Engineer: The target is the GGDEF domain of the diguanylate cyclase VdcA from Vibrio cholerae serotype O1: QQVSLIMLDIDHFKALNDNYGHLFGDQIIRAIAKRLQSLCRDGVTAYRYGGEEFALIAPHKSLRIARQFAESVRRSIEKLTVKDRRSGQSVGSITASFGVVEKIEGDSLESLIGRADGLLYEAKNLGRNRVMPL

The starting antibody Fv, numbered sequentially along each chain, is: VH: QVQLVQSGAEVKKPGASVKVSCKAFGYTFTGSNMHWVRQAPGQGLEWVGWILTYNGVTNYAQKFQGRVTMTRDTSISTAYMELSRLRSDDTAVYYCARMDRQLMALDIWGQGTMVTVSS VL: DIQMTQSPSSVSASVGDRVTIACRASESINALLNWYQQRPGKAPQLLIYARSILESGVPSRFSGSGSGTDFTLTINSLQPEDFATYYCQQLYKGLGTFGGGTKLEIK

Predicted starting complex, target first:
Amino acid sequence: QQVSLIMLDIDHFKALNDNYGHLFGDQIIRAIAKRLQSLCRDGVTAYRYGGEEFALIAPHKSLRIARQFAESVRRSIEKLTVKDRRSGQSVGSITASFGVVEKIEGDSLESLIGRADGLLYEAKNLGRNRVMPL
Amino acid sequence: QVQLVQSGAEVKKPGASVKVSCKAFGYTFTGSNMHWVRQAPGQGLEWVGWILTYNGVTNYAQKFQGRVTMTRDTSISTAYMELSRLRSDDTAVYYCARMDRQLMALDIWGQGTMVTVSS
Amino acid sequence: DIQMTQSPSSVSASVGDRVTIACRASESINALLNWYQQRPGKAPQLLIYARSILESGVPSRFSGSGSGTDFTLTINSLQPEDFATYYCQQLYKGLGTFGGGTKLEIK
């Protein structure tokens, strides 16, 4: 059955926590979760996979279509503005990096996630705020 | 048919440099990463690094940082690995291998290039 | 860097035996573990990727398993053509580290 997986990770999240504290990091997580929930359509579901990682499961979508959706999500996150509630100061653009795979015969959930996570790492290595594969 | 064809064997003296080529056939060259892996006689596989053929970004194993340079020429679908300040323990077969981004694996390997470093 | 420890370094077995080769990563690699077969004098060939998925044309007697940091390659009903050296490899975090290899010798 055709399914694609999109994994994403918030760029520079450790630095955000280090500079503004864990409560601010929690604000960012919640803002991104809300944005993902509002963007998911056509059977796509969003999950928090880990501390700063999210997964989007896209049934019936090819790699090409899932990549296009991931790019629209990337642009939407890039436009978010989050204020530090304690200082009231806006932090600049929050961005995320993305890895996108289509399920192949023999994939387990772990292997599908692992392959997407490998591409996510490439996105970060290429300069972040981008979707892999190209 | 997908394949990688490497340049021929080289004999070099210590202190020299060597540049090995790897020409890709049968697939979109810029759609994958190219890895380089070496194997000294009687020894195991040693990862040297990769180049993202799309834009030329590289990542090298720490052991080779400062001595290895990977490049590519997309007009002729060819990747290159240059190793400088050669030592006798650089004697090895050097392989290029394509990484398929969907598999996250080295699915196609070149035939290998023997580089011999001797006085 | 992530270190890959492979054991045993060599194993002798008879045709028909079941052989298991172990590979341990120094940290979790999220199932991004590959196995390669290298016959004498040849380039390595991909055998298994993503821990457990067989490359096209690989006989079903080969299987991969594991989780976290501990992975295994199993060959059921060993055949004479399986005489080779086997390498595990991780591709996590932009690295491509190989294990030290396991030479499989047929008794």

Analyst: All structures and effects on binding here are computed, and none has been tested by experiment.

Engineer: What happens with heavy R101L and light K93R?

Analyst: Heavy R101 forms a salt bridge with target E122 and lies against L119 and M132. Light K93 rests on target Y121, with a backbone hydrogen bond to it. The mutant comes out slightly ahead in the prediction and becomes the parent sequence. Leucine contacts target L119 and E122, light R93 keeps only the backbone bond, and heavy Q102 loses a bond to the target E102 backbone. The salt bridge appears dispensable, though either mutation could supply the gain.

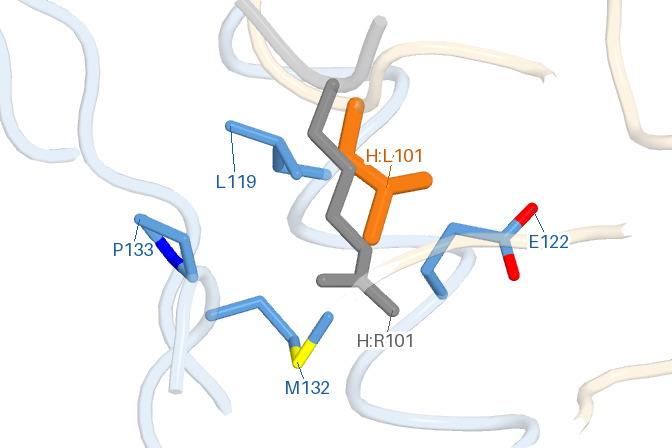
Heavy R101L is shown near target L119, E122, M132 and P133, with the old side chain gray, the new one orange and target residues blue. Each close-up shows one of several predicted models, with close polar atoms joined by dashes; the text counts only contacts that most of the models share.

Engineer: What about heavy M104Q with light R93K?

Analyst: Heavy M104 now sits against target G118, and the light R93 backbone bonds to target Y121. The calculation favors this pair, and both are carried forward. Glutamine contacts target R115 as well as G118, while the restored lysine only grazes Y121. A long polar side chain may suit this partly charged helix, but its effect is not isolated.

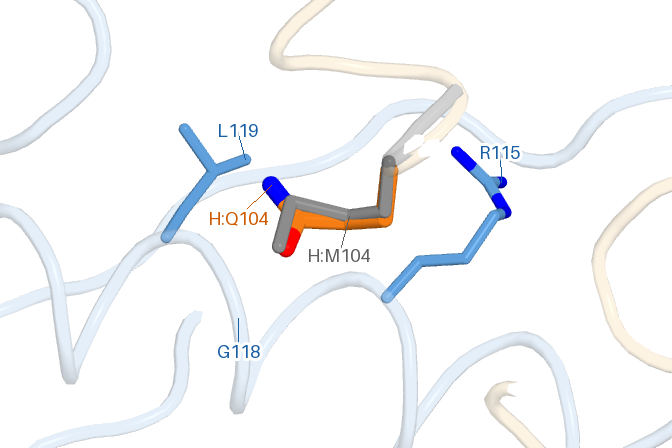
Heavy M104Q is shown beside target R115, G118 and L119.

Engineer: How do heavy G31D and Q102D fare?

Analyst: Heavy G31 has no stable contact. Heavy Q102 nestles against target L63 and V101, hydrogen-bonds to the backbone of V100 and, once again, E102, and bonds to R115 through its own backbone. The pair is predicted to be very harmful and is dropped. The antibody cannot be placed reliably. Aspartate is shorter and lacks glutamine's amide donor, which may cost it the bonds to the target backbone.

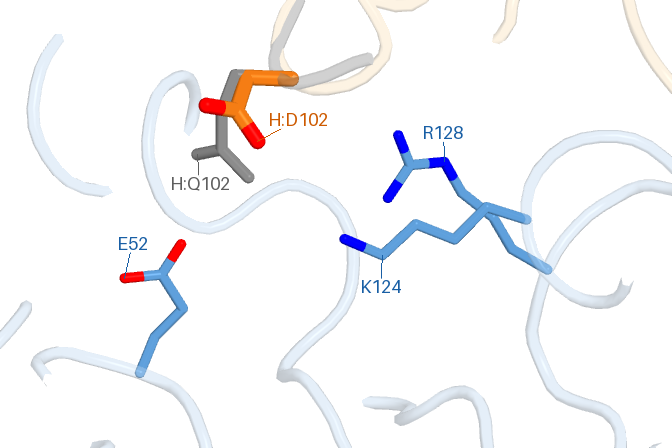
Heavy Q102D is shown with the old binder laid onto the new pose, near target E52, K124 and R128.

Engineer: And heavy V57M with light K93W?

Analyst: Heavy V57 brushes target N125, and light K93 brushes target Y121. This mutant comes out far behind in the prediction, so the parent sequence stays. Its binding position is uncertain. Added bulk may crowd the interface, but such faint original contacts do not explain the size of the loss.

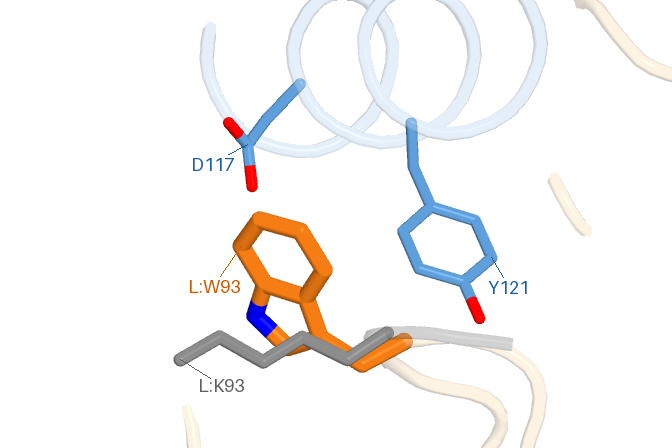
Light K93W is shown near target D117 and Y121.

Engineer: What do heavy L101P and light R51A do?

Analyst: Heavy L101 contacts target L119 and E122. Light R51 has a hydrogen bond to target S108 and a salt bridge to E110. The pair is predicted to be helpful and joins the parent sequence. Proline only skims leucine's partners, and alanine has no lasting contact. However, heavy Q104 gains a hydrogen bond to target E122, the light A31 backbone gains one to target E110, and heavy W50 meets target Y121. A stiffer loop or reduced bulk may let these residues settle closer.

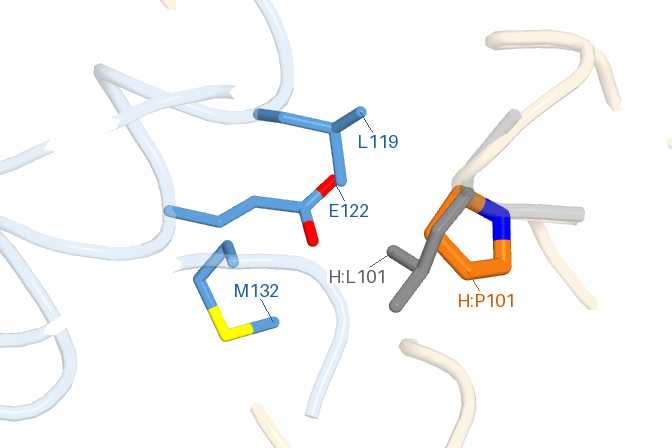
Heavy L101P is shown with target L119, E122 and M132.

Engineer: How about light S28Y and G94V?

Analyst: Light S28 just reaches target E110, and light G94 just reaches target Y121. The calculation strongly disfavors the mutant, and it is set aside. No dependable arrangement emerges. There may be too little room for larger side chains, or the loop may need glycine's flexibility.

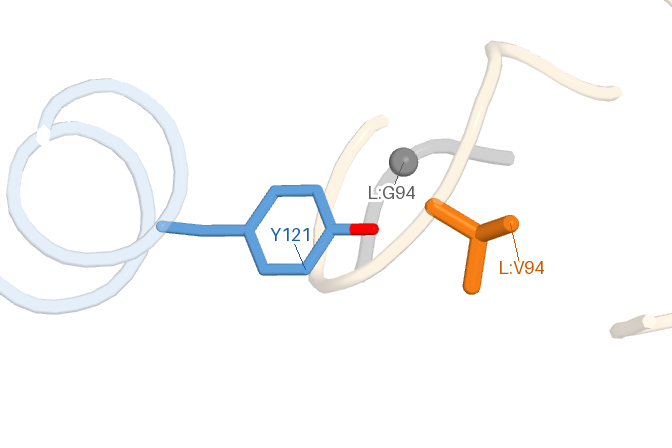
Light G94V is shown beside target Y121.

Engineer: What follows from heavy S32H and light A31G?

Analyst: Heavy S32 makes no regular contact. Light A31 lies against target E110 and S111, with its backbone bond to E110. The pair is predicted to be harmless but no better, so it is not kept. Histidine also stays off the target, and glycine retains only glancing contact. The alanine's interactions seem to be expendable here.

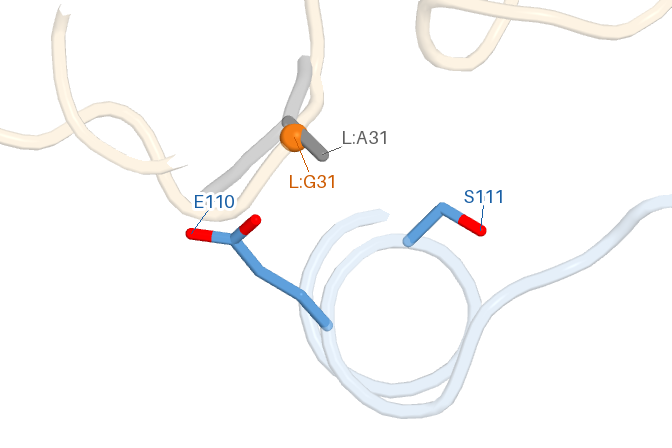
Light A31G is shown with target E110 and S111.

Engineer: And heavy L52F with heavy Q104M?

Analyst: Heavy L52 rests on target N125 and L126. Heavy Q104 contacts target R115 and G118 and bonds to E122. The mutant comes out about level in the prediction, leaving the parent sequence unchanged. Phenylalanine spans target L126, M132 and L134, while methionine trades the E122 bond for contact with L119. Wider hydrophobic contact may offset lost hydrogen bonding, which includes the light A31 bond to target E110.

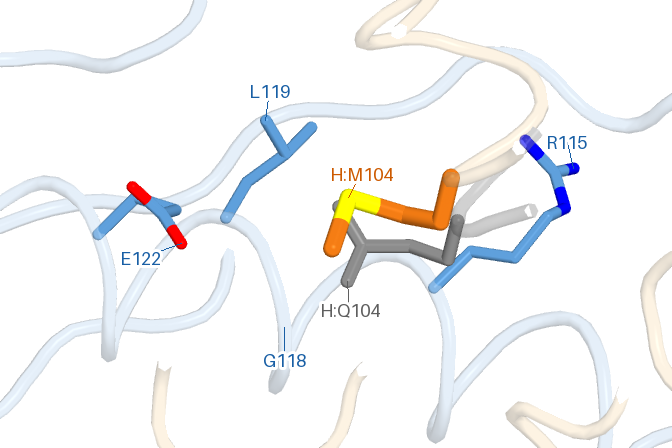
Heavy Q104M is shown near target R115, G118, L119 and E122.

Engineer: What about heavy Q102N with light A31G?

Analyst: Heavy Q102 contacts target L63 and V101 and bonds to V100 and R115, while light A31 meets target E110 and S111. The calculation disfavors this pair, and it is dropped. Asparagine keeps only its backbone bond to target R115, and glycine loses regular contact. Since light A31G is tolerated alongside heavy S32H, the likelier cause is an amide one carbon too short to reach the target strand.

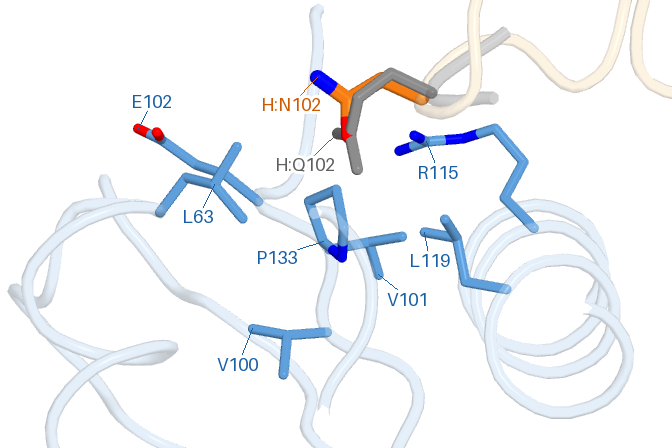
Heavy Q102N is shown among target residues including L63, V100, V101 and R115.

Engineer: How do heavy Y54W and light Y49F fare?

Analyst: Heavy Y54 lies on target L126 and L134, and light Y49, a framework residue, lies on target I104. The predicted effect is neutral, and neither mutation is kept. Both new rings retain those partners, and phenylalanine adds target R115. This suggests that ring contact matters more than either tyrosine hydroxyl.

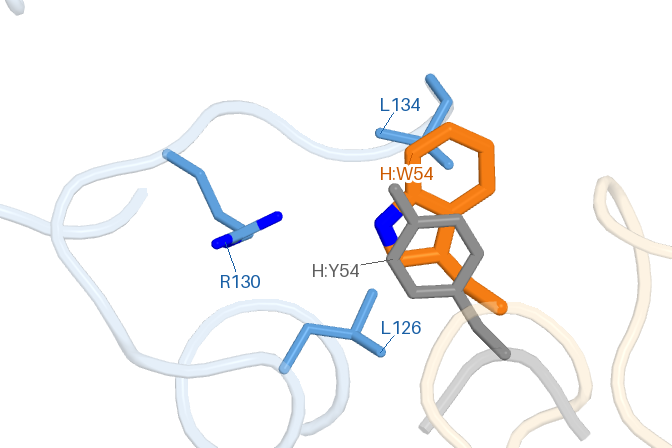
Heavy Y54W is shown with target L126, R130 and L134.

Engineer: What happens with heavy P101L and Q102H?

Analyst: Heavy P101 skims target L119 and E122, and heavy Q102 engages target L63, V100, V101 and R115. The mutant falls far behind in the prediction and is discarded. Its placement is too uncertain to assign contacts. Leucine at heavy 101 is compatible with earlier parent sequences, so suspicion falls more on histidine, whose ring may not reproduce glutamine's reach and bonding geometry.

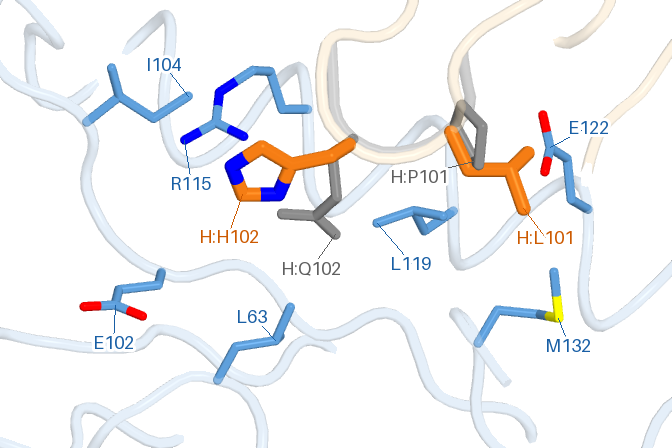
Heavy Q102H and P101L are shown near target residues including L63, R115, L119 and E122.

Engineer: And heavy W50Y with heavy Q104N?

Analyst: Heavy W50 leans on target Y121, while heavy Q104 contacts target R115 and G118 and bonds to E122. These mutations are predicted to be very harmful and are not retained. Tyrosine bonds to target N125, but asparagine has no stable contact. Light N30 and A31 also lose their bonds to target D117 and E110, respectively. The shorter amide may fail to reach the helix, though the ring change could also shift the antibody.

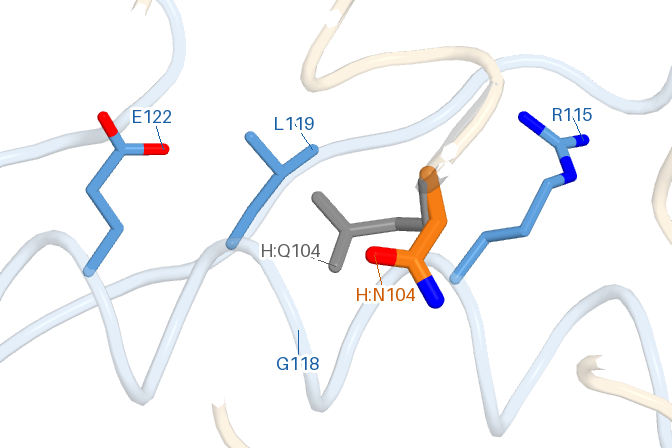
Heavy Q104N is shown beside target R115, G118, L119 and E122.

Engineer: What about heavy W50F with light A50Q?

Analyst: Heavy W50 contacts target Y121, and light A50 sits just within reach of target D107, S111 and R115. The calculation strongly disfavors the pair, so the parent sequence stands. The modelled complex is unreliable. Glutamine may overfill alanine's space, or the smaller ring may give too little support.

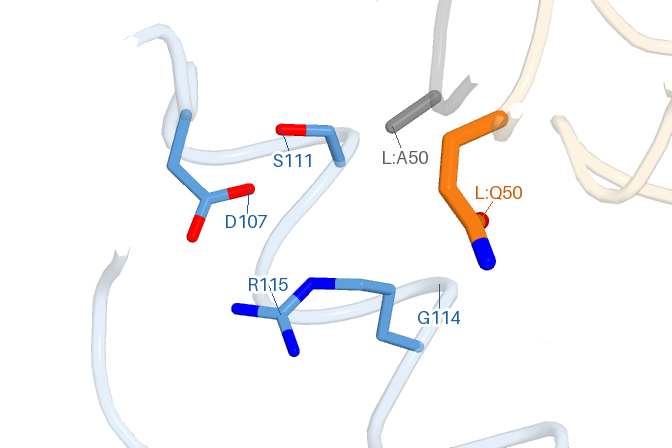
Light A50Q is shown with target D107, S111, G114 and R115.

Engineer: What do heavy N55T and light Y49M do?

Analyst: Heavy N55 bonds to the target N125 backbone and touches L126. Light Y49 rests on target I104. This mutant comes out behind in the prediction and is dropped. Threonine keeps the L126 contact without the hydrogen bond, and methionine loses hold of I104. Either loss could account for the decline.

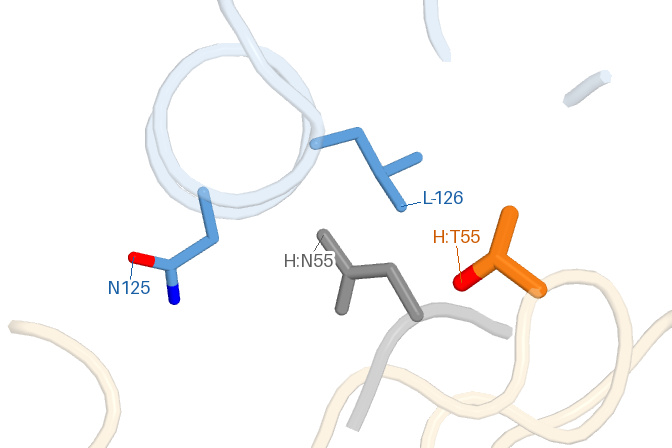
Heavy N55T is shown beside target N125 and L126.

Engineer: How about heavy Q102V and light N30Q?

Analyst: Heavy Q102 reaches target L63, V100, V101 and R115, and light N30 hydrogen-bonds to target D117. The pair is predicted to be highly harmful, and neither is kept. No trustworthy binding geometry results. Valine's short, branched side chain cannot bond to the target backbone, a plausible cause, although lengthening light N30 may contribute.

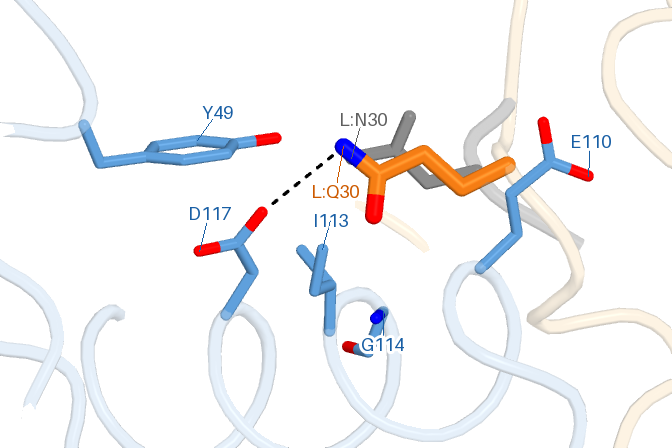
Light N30Q is shown near target Y49, E110, I113, G114 and D117.

Engineer: And heavy N55H with light A50N?

Analyst: Heavy N55 engages the target N125 backbone and L126, while light A50 brushes target D107, S111 and R115. The prediction puts this mutant far behind the parent sequence, which stays. New contacts cannot be read with confidence. Crowding at light 50 would fit the earlier glutamine mutant too, but both carry a heavy mutation that could be responsible.

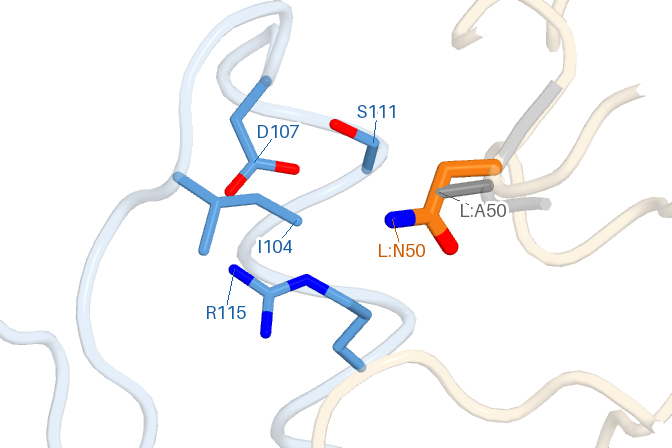
Light A50N is shown with target I104, D107, S111 and R115.

Engineer: What happens with heavy G31D and L52H?

Analyst: Heavy G31 has no consistent partner, and heavy L52 rests on target N125 and L126. The calculation favors the mutant, which becomes the parent sequence. Aspartate grazes target L134, histidine keeps L126, and heavy W50 loses its contact with target Y121. These contacts do not explain the gain. Tolerance of heavy G31D here does point to heavy Q102D as the problem in their earlier pairing.

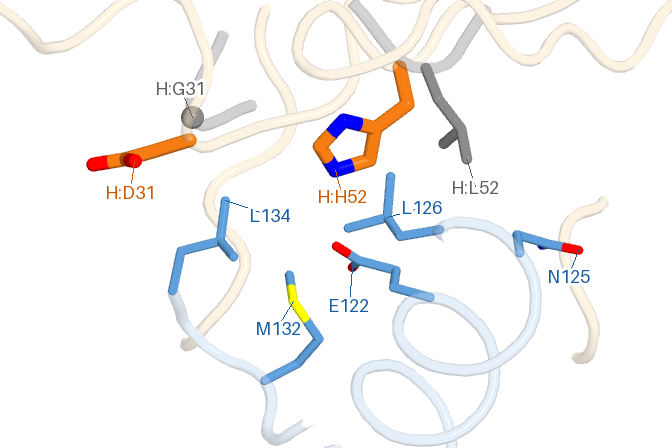
Heavy L52H and G31D are shown near target E122, N125, L126, M132 and L134.

Engineer: Which design is best overall?

Analyst: That latest parent sequence, which carries heavy G31D, L52H, R101P and M104Q with light R51A. It comes out far ahead of the start in the prediction, with moderate confidence in its modelled interface. Its sequence is: VH: QVQLVQSGAEVKKPGASVKVSCKAFGYTFTDSNMHWVRQAPGQGLEWVGWIHTYNGVTNYAQKFQGRVTMTRDTSISTAYMELSRLRSDDTAVYYCARMDPQLQALDIWGQGTMVTVSS VL: DIQMTQSPSSVSASVGDRVTIACRASESINALLNWYQQRPGKAPQLLIYAASILESGVPSRFSGSGSGTDFTLTINSLQPEDFATYYCQQLYKGLGTFGGGTKLEIK

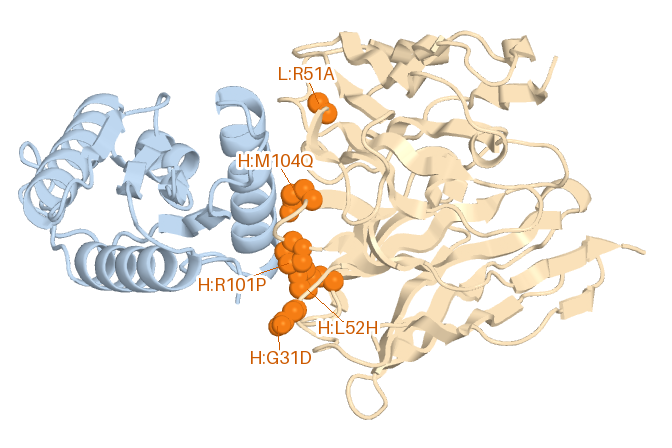
The whole final complex is shown with the target pale blue, the binder pale orange and side chains that differ from the start as orange spheres.

Engineer: What does this target want from a binder?

Analyst: Mutations come in pairs here, so single-position preferences are inferences. The predictions most consistently favor glutamine at heavy 102, long enough to contact target L63 and V101 and bond to the V100 backbone. Every mutant replacing it falls behind. At heavy 104 they favor a long side chain against target R115 and G118: glutamine also bonds to E122, while methionine is tolerated alongside heavy L52F.

Around that center, the favored design has heavy H52 and N55 on target L126, and aromatic rings at heavy 54 and light 49 on target L134 and I104, respectively. Light A31 and L32 line the target helix from E110 to R115, and light I53 covers the loop from I104 to D107. The starting salt bridges appear unnecessary, with compact proline at heavy 101 and alanine at light 51 favored together.

The predictions argue against shortening heavy Q102 or Q104. More tentatively, they discourage replacing heavy W50 or N55, removing the ring at light 49, enlarging light A50, or adding much bulk to the light loop facing target Y121.